Scientist: The target is immunity protein 8 of a Nocardia polymorphic toxin system: MFRKSLAIIGHAAPKSPNAVRVLATDRETAYSHCRPPLPPHLACDPPEDTVHAAIRHLLTPDIDPATFSQDNGDFMFLVEMLAGPADGSGEESFQFEVCTPGWLHERVRREGPVTGRHQVIVDSFDWPALQGFFQRLVTRCSGADWREVATKLGRYGHWEFEDYTPGPDNI

The starting nanobody, numbered sequentially along its chain, is: EVQLVESGGGLVQAGGSLGLSCSASGLTDRIELLGWYRQAPGKQREFVARINEEGDAKYADTVKGRFTISRDNAKNTVYLQMNSLKPEDTAVYYCSSVTEDSRQYWGQGTLVTVSS

A model of the two together, with the target as the first chain:
């Protein structure tokens, strides 16, 4: 029986590819082998196979987290997570719908079955807890290059390039 | 007090062009991102374009190739040049700034109407 940690998104899927990368993510150990500054031809490089994401910004275009009030009501709002390589520059967007079970219940009552993809389901509005959740999510998504990391993040959030396919017409 | 002031909205015919600008004032932290969102009646606010301090720009797929974002860091001003406008571009356009501490600020919006 598989038991995943308390992941709010995606309910503990038993065969997630995420499990494959856990054993290779001890990045601190890899870096400890690169101790002294070296001449250019004697560099001690860490393994380059592991790229980690860093959150640049968590944006909420629908609400102001400092003043948002849950007035005992159900809600949904968007989070734009801008993230990029931890040891590089740049950012890409991964969008999430943060919603309560009650809001989702009303959506299902009106529309019928929904996939629930890109949703973060919460009991209440707690911005620091949400920030912590996104940080833990990003920590679990490492890979050999940024494209792999972004693909893994796109399993949880709507990655701005996830639906892009090269070229129309005969492609 | 942080203020974002948009200007340049108005009525334009399909195929036409319009330039928007937005000035940010009252900020004590460095602005990392400047951008534009839009909201059509009955729809959610959607991303249009953003530009970072280095001048790297990102665009929504629906506006790529037609819109150009730019910024003047000395003036804390962002611009959106909109070309080949279509009726579906009709919306209130909101300026947004994101400071280094991830605070997001909004303007009051400027209406762009594209008639067919």
């Amino acid at each position: 029986m598989f038991r995943k940690s308390l992941a709010i998104i995606g309910h503990a899927a038993p065969k997630s590819p995420n499990a494959v990368r856990v054993l290779a993510t001890d990045r601190e150990t890899a870096y400890s082998h690169c101790r002294p500054p070296l001449p250019p031809h004697l560099a001690c490089d860490p393994p380059e196979d592991t790229v980690h994401a860093a959150i640049r910004h968590l944006l909420t275009p629908d609400i102001d987290p400092a003043t948002f009030s849950q007035d005992n009501g159900d809600f949904m709002f968007l989070v734009e997570m801008l993230a990029g390589p931890a040891d590089g520059s740049g950012e890409e967007s991964f969008q999430f719908e943060v919603c309560t079970p009650g809001w989702l219940h009303e959506r299902v009552r009106r529309e019928g079955p929904v996939t629930g993809r890109h949703q973060v389901i919460v009991d209440s509005f707690d911005w620091p807890a949400l920030q912590g959740f996104f940080q833990r999510l990003v920590t679990r998504c490492s890979g050999a290059d940024w494209r792999e990391v972004a693909t893994k993040l796109g399993r949880y959030g709507h990655w701005e390039f996830e639906d892009y396919t090269p070229g129309p017409d005969n492609i | 007090e942080v203020q974002l002031v948009e200007s340049g909205g108005g009525l334009v015919q399909a195929g036409g062009s319009l330039g928007l600008s937005c000035s940010a004032s009252g900020l004590t932290d460095r602005i990392e991102l400047l951008g534009w969102y839009r909201q059509a009646p009955g729809k959610q606010r959607e991303f249009v374009a953003r530009i970072n301090e280095e001048g790297d720009a990102k665009y929504a797929d629906t506006v790529k190739g037609r819109f150009t974002i730019s910024r003047d860091n000395a003036k804390n001003t962002v611009y959106l040049q909109m070309n080949s406008l279509k009726p579906e571009d009709t919306a209130v356009y909101y300026c947004s700034s994101v400071t280094e501490d991830s605070r997001q600020y909004w303007g009051q919006g400027t209406l762009v109407t594209v008639s067919s």

Colleague: All the structures and outcomes we discuss are computed predictions, unverified by measurement.

Scientist: With R50D+N52G, would you expect a stronger or weaker binder?

Colleague: Much weaker, by prediction. In the binder's CDR2, Arg50 forms salt bridges with target Glu91 and Glu160, while Asn52 only grazes Glu91. The variant has no reliable pose. An acid facing those glutamates probably repels them, though the glycine may contribute too.

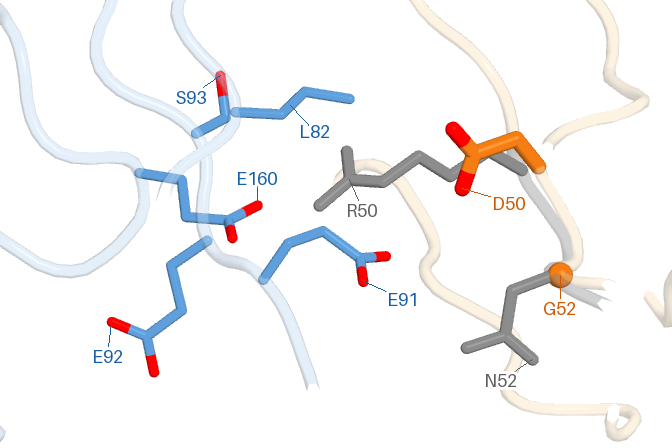
R50D+N52G overlaid on the earlier pose, with old side chains gray, new ones orange and target residues, including Glu91 and Glu160, blue. Only one of the repeated predictions is pictured each time, with dashes for its possible hydrogen bonds; the text goes by what most predictions agree on, which may be fewer bonds.

Scientist: Should E100K be considered a downgrade from the starting design?

Colleague: No, a predicted upgrade, and it becomes the working design. Neither glutamate nor lysine at this CDR3 position keeps a steady hold on the target, so contacts don't explain the gain.

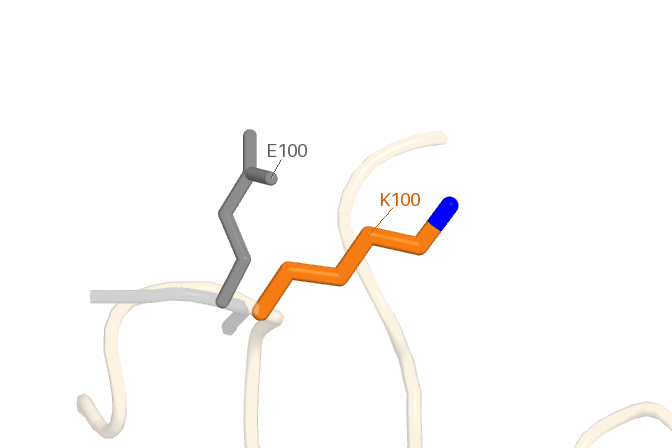
E100K, with no target residue close enough to draw.

Scientist: Does E32D bring stronger binding than the working design's?

Colleague: No, predicted binding is about the same, so Glu32 stays. Either acid in CDR1 hydrogen-bonds to target His57, and the shorter aspartate also rests against it.

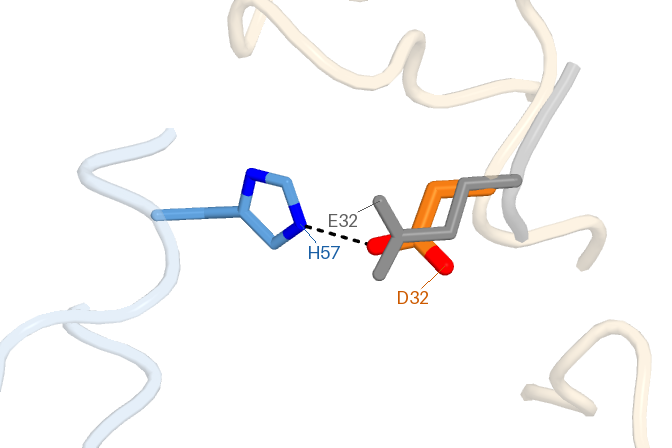
E32D beside target His57.

Scientist: Does E32K make this a better binder?

Colleague: No, a far worse one in the prediction. Binder Glu32 hydrogen-bonds to target His57, but with lysine the nanobody cannot be placed confidently. Lysine reverses the charge and cannot accept a hydrogen bond, which may make it a poor partner for that histidine.

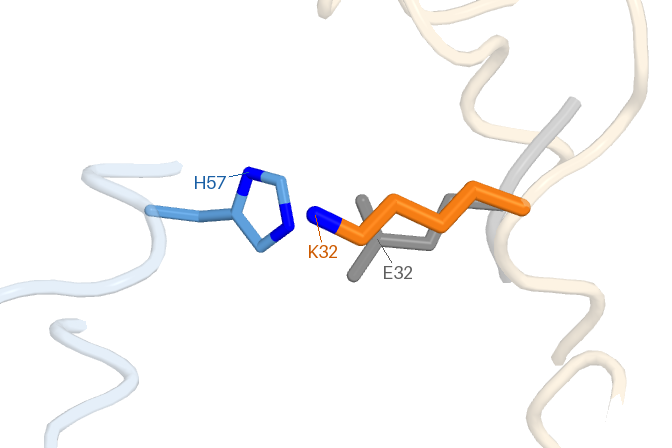
E32K overlaid on the earlier pose, beside target His57.

Scientist: So if I introduce R50T, does binding go down?

Colleague: Yes, predicted binding drops sharply. In the working design, Arg50 lies against target Leu82 and pairs with Glu91. Threonine leaves no convincing pose, plausibly because it has neither the reach nor the charge.

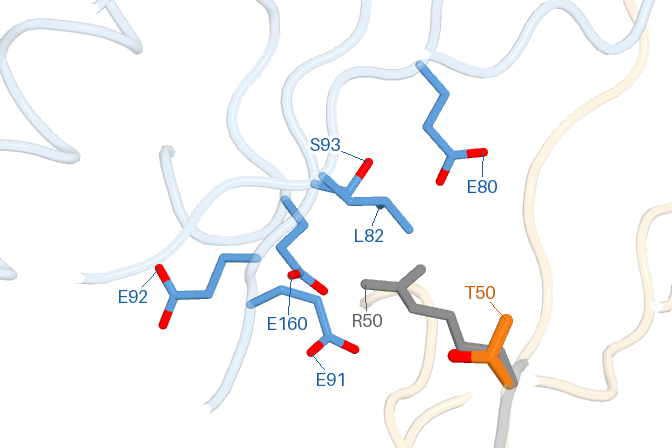
R50T overlaid on the earlier pose, near target Glu80, Leu82 and Glu91.

Scientist: Would you call E32Y+V98G stronger or weaker?

Colleague: Weaker, as modelled. Binder Tyr32 trades the bond to target His57 for one to Glu91 and packing against Arg56. In CDR3, Val98 sits against target His57 and Leu59, whereas glycine only brushes His57. The pose shifts: binder Ser102 loses its hydrogen bond to His57, and binder Gln104 gains one to target Thr60. A looser grip on His57 may be the cost, but neither change is isolated.

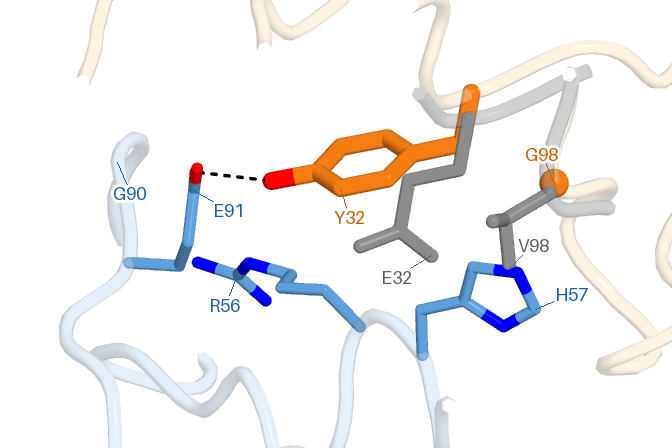
E32Y+V98G near target Arg56, His57 and Glu91, with the old binder overlaid on the new pose.

Scientist: Is V98L a downgrade from the working design?

Colleague: Yes, a large predicted downgrade. Leucine still meets target His57 and Leu59, but the binder sits differently. I infer that the space suits valine, and an extra carbon forces the surfaces to rearrange.

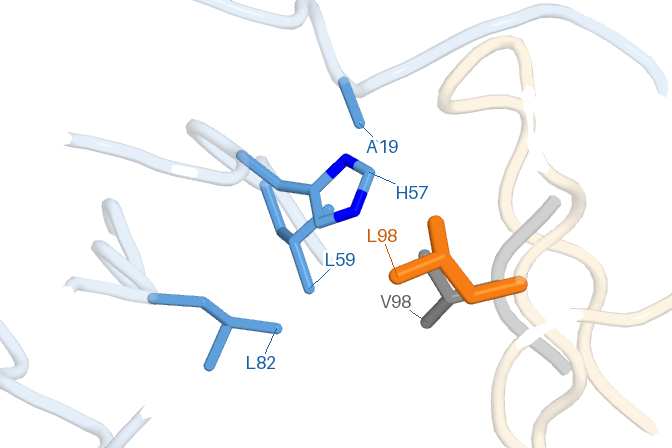
V98L near target His57 and Leu59, with the old binder overlaid on the new pose.

Scientist: Does R50P bring about stronger binding?

Colleague: No, computed binding weakens greatly, and no dependable pose emerges. Proline cannot reproduce arginine's salt bridge to target Glu91 or its long reach along Leu82, and it may also distort the binder's backbone.

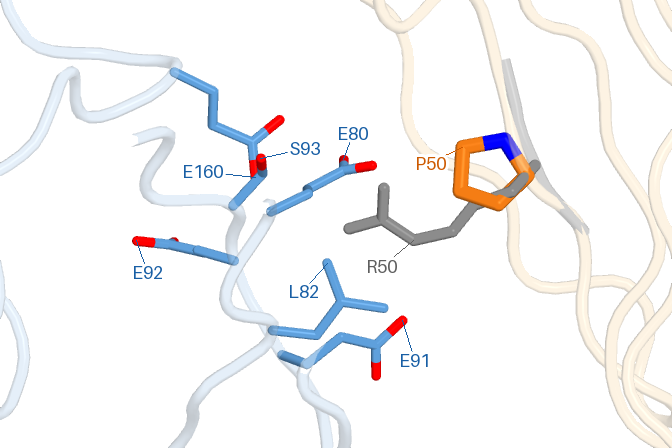
R50P overlaid on the earlier pose, near target Glu80, Leu82 and Glu91.

Scientist: Does E32D+K58R make a better binder?

Colleague: Yes, it is predicted to, and both changes join E100K in the working design. Binder Asp32 keeps the hydrogen bond to target His57 and adds packing. In CDR2, Lys58 only skims target Glu91 and Glu92, while arginine bonds to the Glu91 backbone and forms a salt bridge with Glu160. Since E32D alone is neutral, the gain probably comes from arginine, whose broad charged tip can serve several partners.

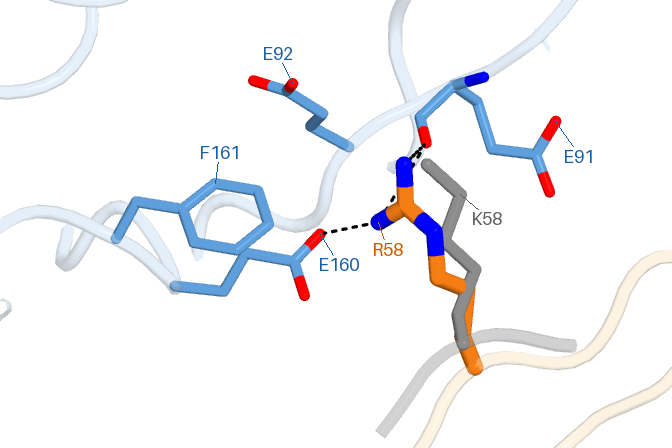
K58R near target Glu91, Glu92, Glu160 and Phe161.

Scientist: If I introduce L33T+R58K, does binding go down?

Colleague: Yes, it is expected to drop steeply. In CDR1, Leu33 lightly touches target His57 and Leu82, whereas threonine grazes Glu91. Binder Lys58 keeps the bond to the Glu91 backbone and leans on target Phe161, but loses the Glu160 salt bridge. Either that loss or the smaller, more polar threonine could be responsible.

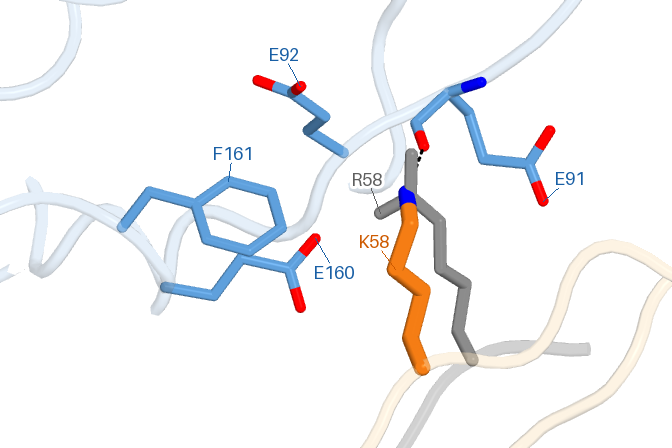
R58K near target Glu91, Glu160 and Phe161.

Scientist: Would R50K+V98I give a stronger or weaker binder?

Colleague: A much weaker one, by prediction. Binder Lys50 touches target Glu91 and bonds to its backbone, but lacks arginine's salt bridge and Leu82 contact. Binder Ile98 still meets target His57 and Leu59, yet the pose moves, and framework Trp106 comes away from target Pro61. Charge and hydrophobicity are conserved, so shape seems to matter at one or both positions.

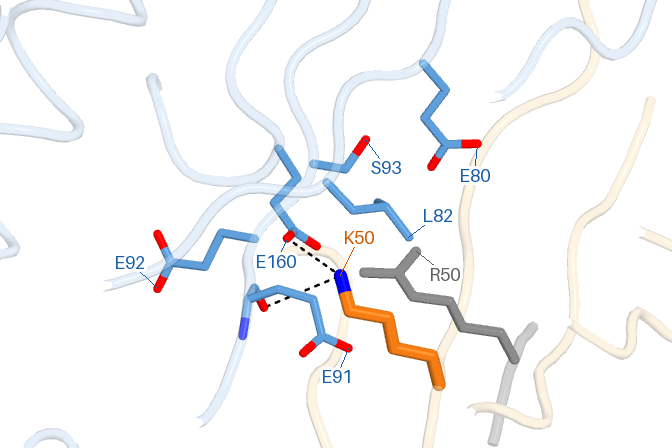
R50K near target Glu80, Leu82 and Glu91.

Scientist: Should Q104I count as a downgrade?

Colleague: Yes, a predicted downgrade. Both side chains at this CDR3 position lie against target Leu59, so the contacts give no clear reason. Isoleucine's branch next to the backbone may fit awkwardly.

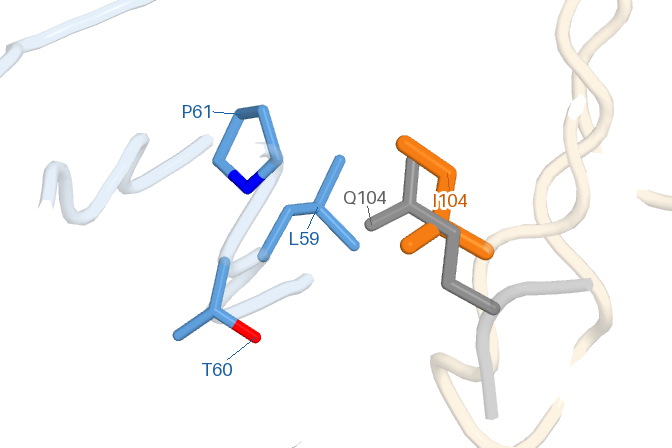
Q104I near target Leu59, Thr60 and Pro61.

Scientist: Does T99Y bring stronger binding than the working design's?

Colleague: No, modelled binding weakens. Threonine and tyrosine at this CDR3 position both scarcely reach target His57, and framework Arg45 gains contact with target Pro61. Those contacts don't account for the decline.

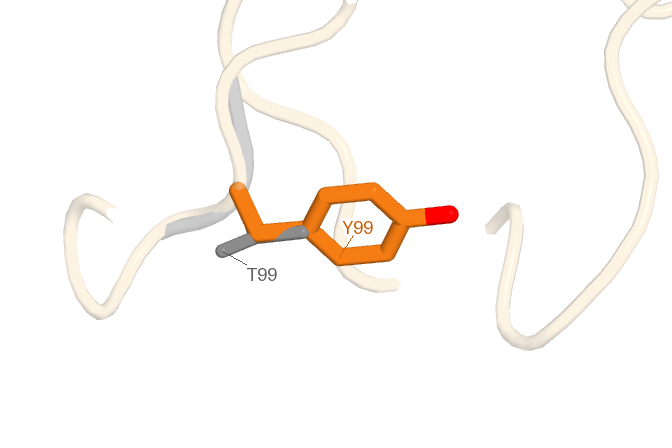
T99Y with the old binder overlaid on the new pose and no target residue close enough to draw.

Scientist: Does Q104M make this a better binder?

Colleague: Yes, in the prediction, and it enters the working design. Methionine rests against target Leu59 as glutamine does, and the gain comes even though binder Arg50 loses its salt bridge to target Glu91. Being nonpolar but flexible and unbranched, methionine may fit the leucine better than either glutamine or isoleucine.

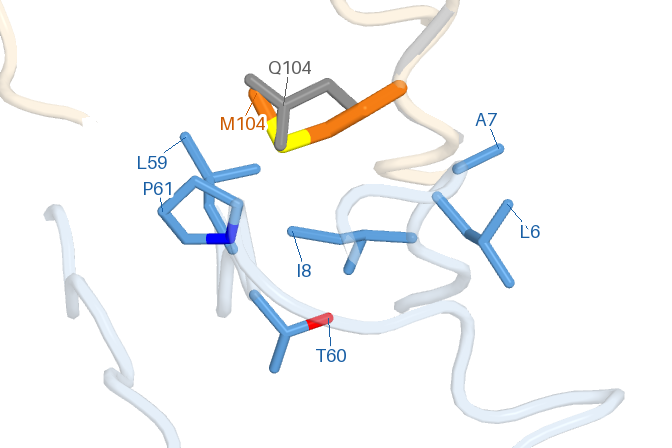
Q104M near target Ile8, Leu59 and Pro61, with the old binder overlaid on the new pose.

Scientist: So with R58K+T99P, does binding go down?

Colleague: Yes, predicted binding falls a long way. Binder position 58 exchanges its bond to the target Glu91 backbone for a salt bridge with Glu160. In CDR3, Pro99 loses threonine's faint touch on target His57, Val98 leaves His57 and Leu59, and Ser102 loses its bond to His57. Proline may reshape the loop, though its effect isn't separated from the lysine's.

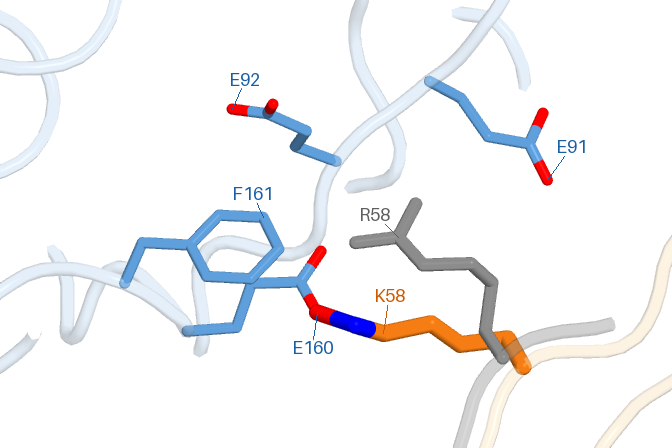
R58K beside target Glu91, Glu92, Glu160 and Phe161.

Scientist: Would you call S102F+M104F stronger or weaker?

Colleague: Far weaker, as computed, with no trustworthy pose. Binder Ser102 nestles against target His57 and hydrogen-bonds to it, while binder Met104 covers target Leu59. The phenylalanines remove the hydroxyl and may crowd this patch, but neither can be singled out.

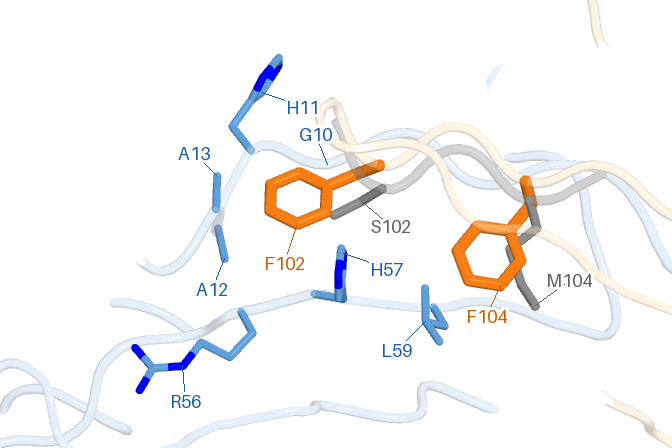
S102F+M104F overlaid on the earlier pose, near target His11, His57 and Leu59.

Scientist: Is D101G+S102W a downgrade from the working design?

Colleague: Yes, a severe predicted downgrade, and the binder's placement is uncertain. Its Asp101 only brushes target His11, whereas Ser102 bonds to target His57. Bulky tryptophan is a plausible cause, although glycine could also loosen CDR3.

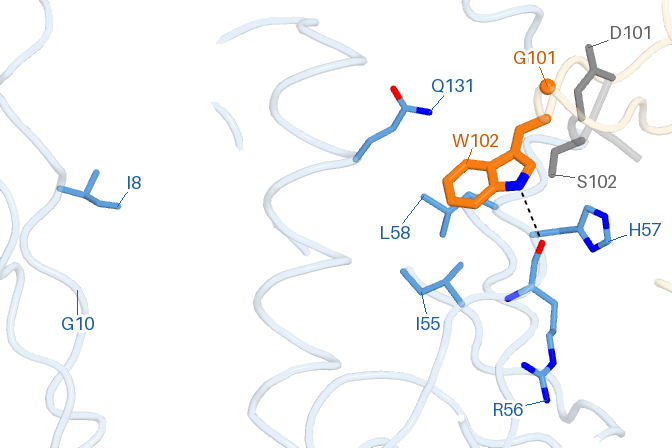
D101G+S102W near target Arg56, His57 and Leu58.

Scientist: Which design comes out best overall?

Colleague: The one carrying E32D+K58R+E100K+Q104M. It is predicted to bind far better than the start, with moderate confidence in its interface: EVQLVESGGGLVQAGGSLGLSCSASGLTDRIDLLGWYRQAPGKQREFVARINEEGDARYADTVKGRFTISRDNAKNTVYLQMNSLKPEDTAVYYCSSVTKDSRMYWGQGTLVTVSS

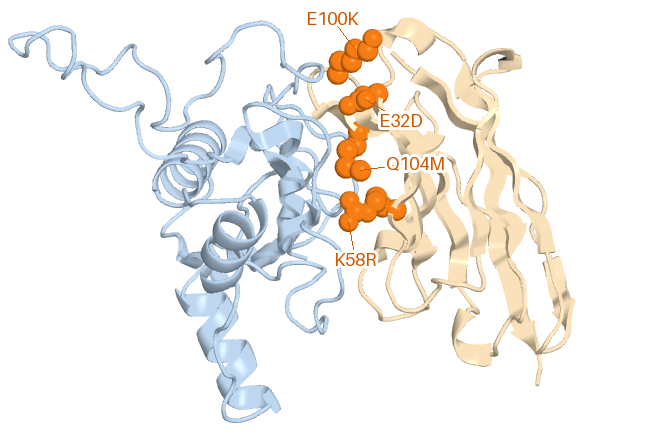
The final complex, with the target pale blue, the binder pale orange and side chains that differ from the start as orange spheres.

Scientist: What does this target want from a binder?

Colleague: The predictions favor a close fit along the target strand bearing His57 and Leu59. On the binder, that means an acid at 32 and a small serine at 102 to bond with the histidine, valine at 98 against both residues, and flexible methionine at 104 against the leucine.

They also favor arginines facing the target's acidic patch. In the final model, binder Arg50 pairs with target Glu80 and lies against Leu82, while binder Arg58 bonds to the target Glu91 backbone. The framework contributes through Tyr37, Gln44 and Trp106, which meet target Glu80, Asp62 and Pro61 respectively, though no variant changes them. Lysine is preferred to glutamate at binder position 100, without a contact to explain it.

In the binder, the predictions argue against replacing Arg50, or placing lysine at 32, leucine at 98, tyrosine at 99 or isoleucine at 104. Aromatics at 102 and 104, proline at 99, threonine at 33 and other replacements for Val98 also look unfavorable, though that evidence comes only from combined changes.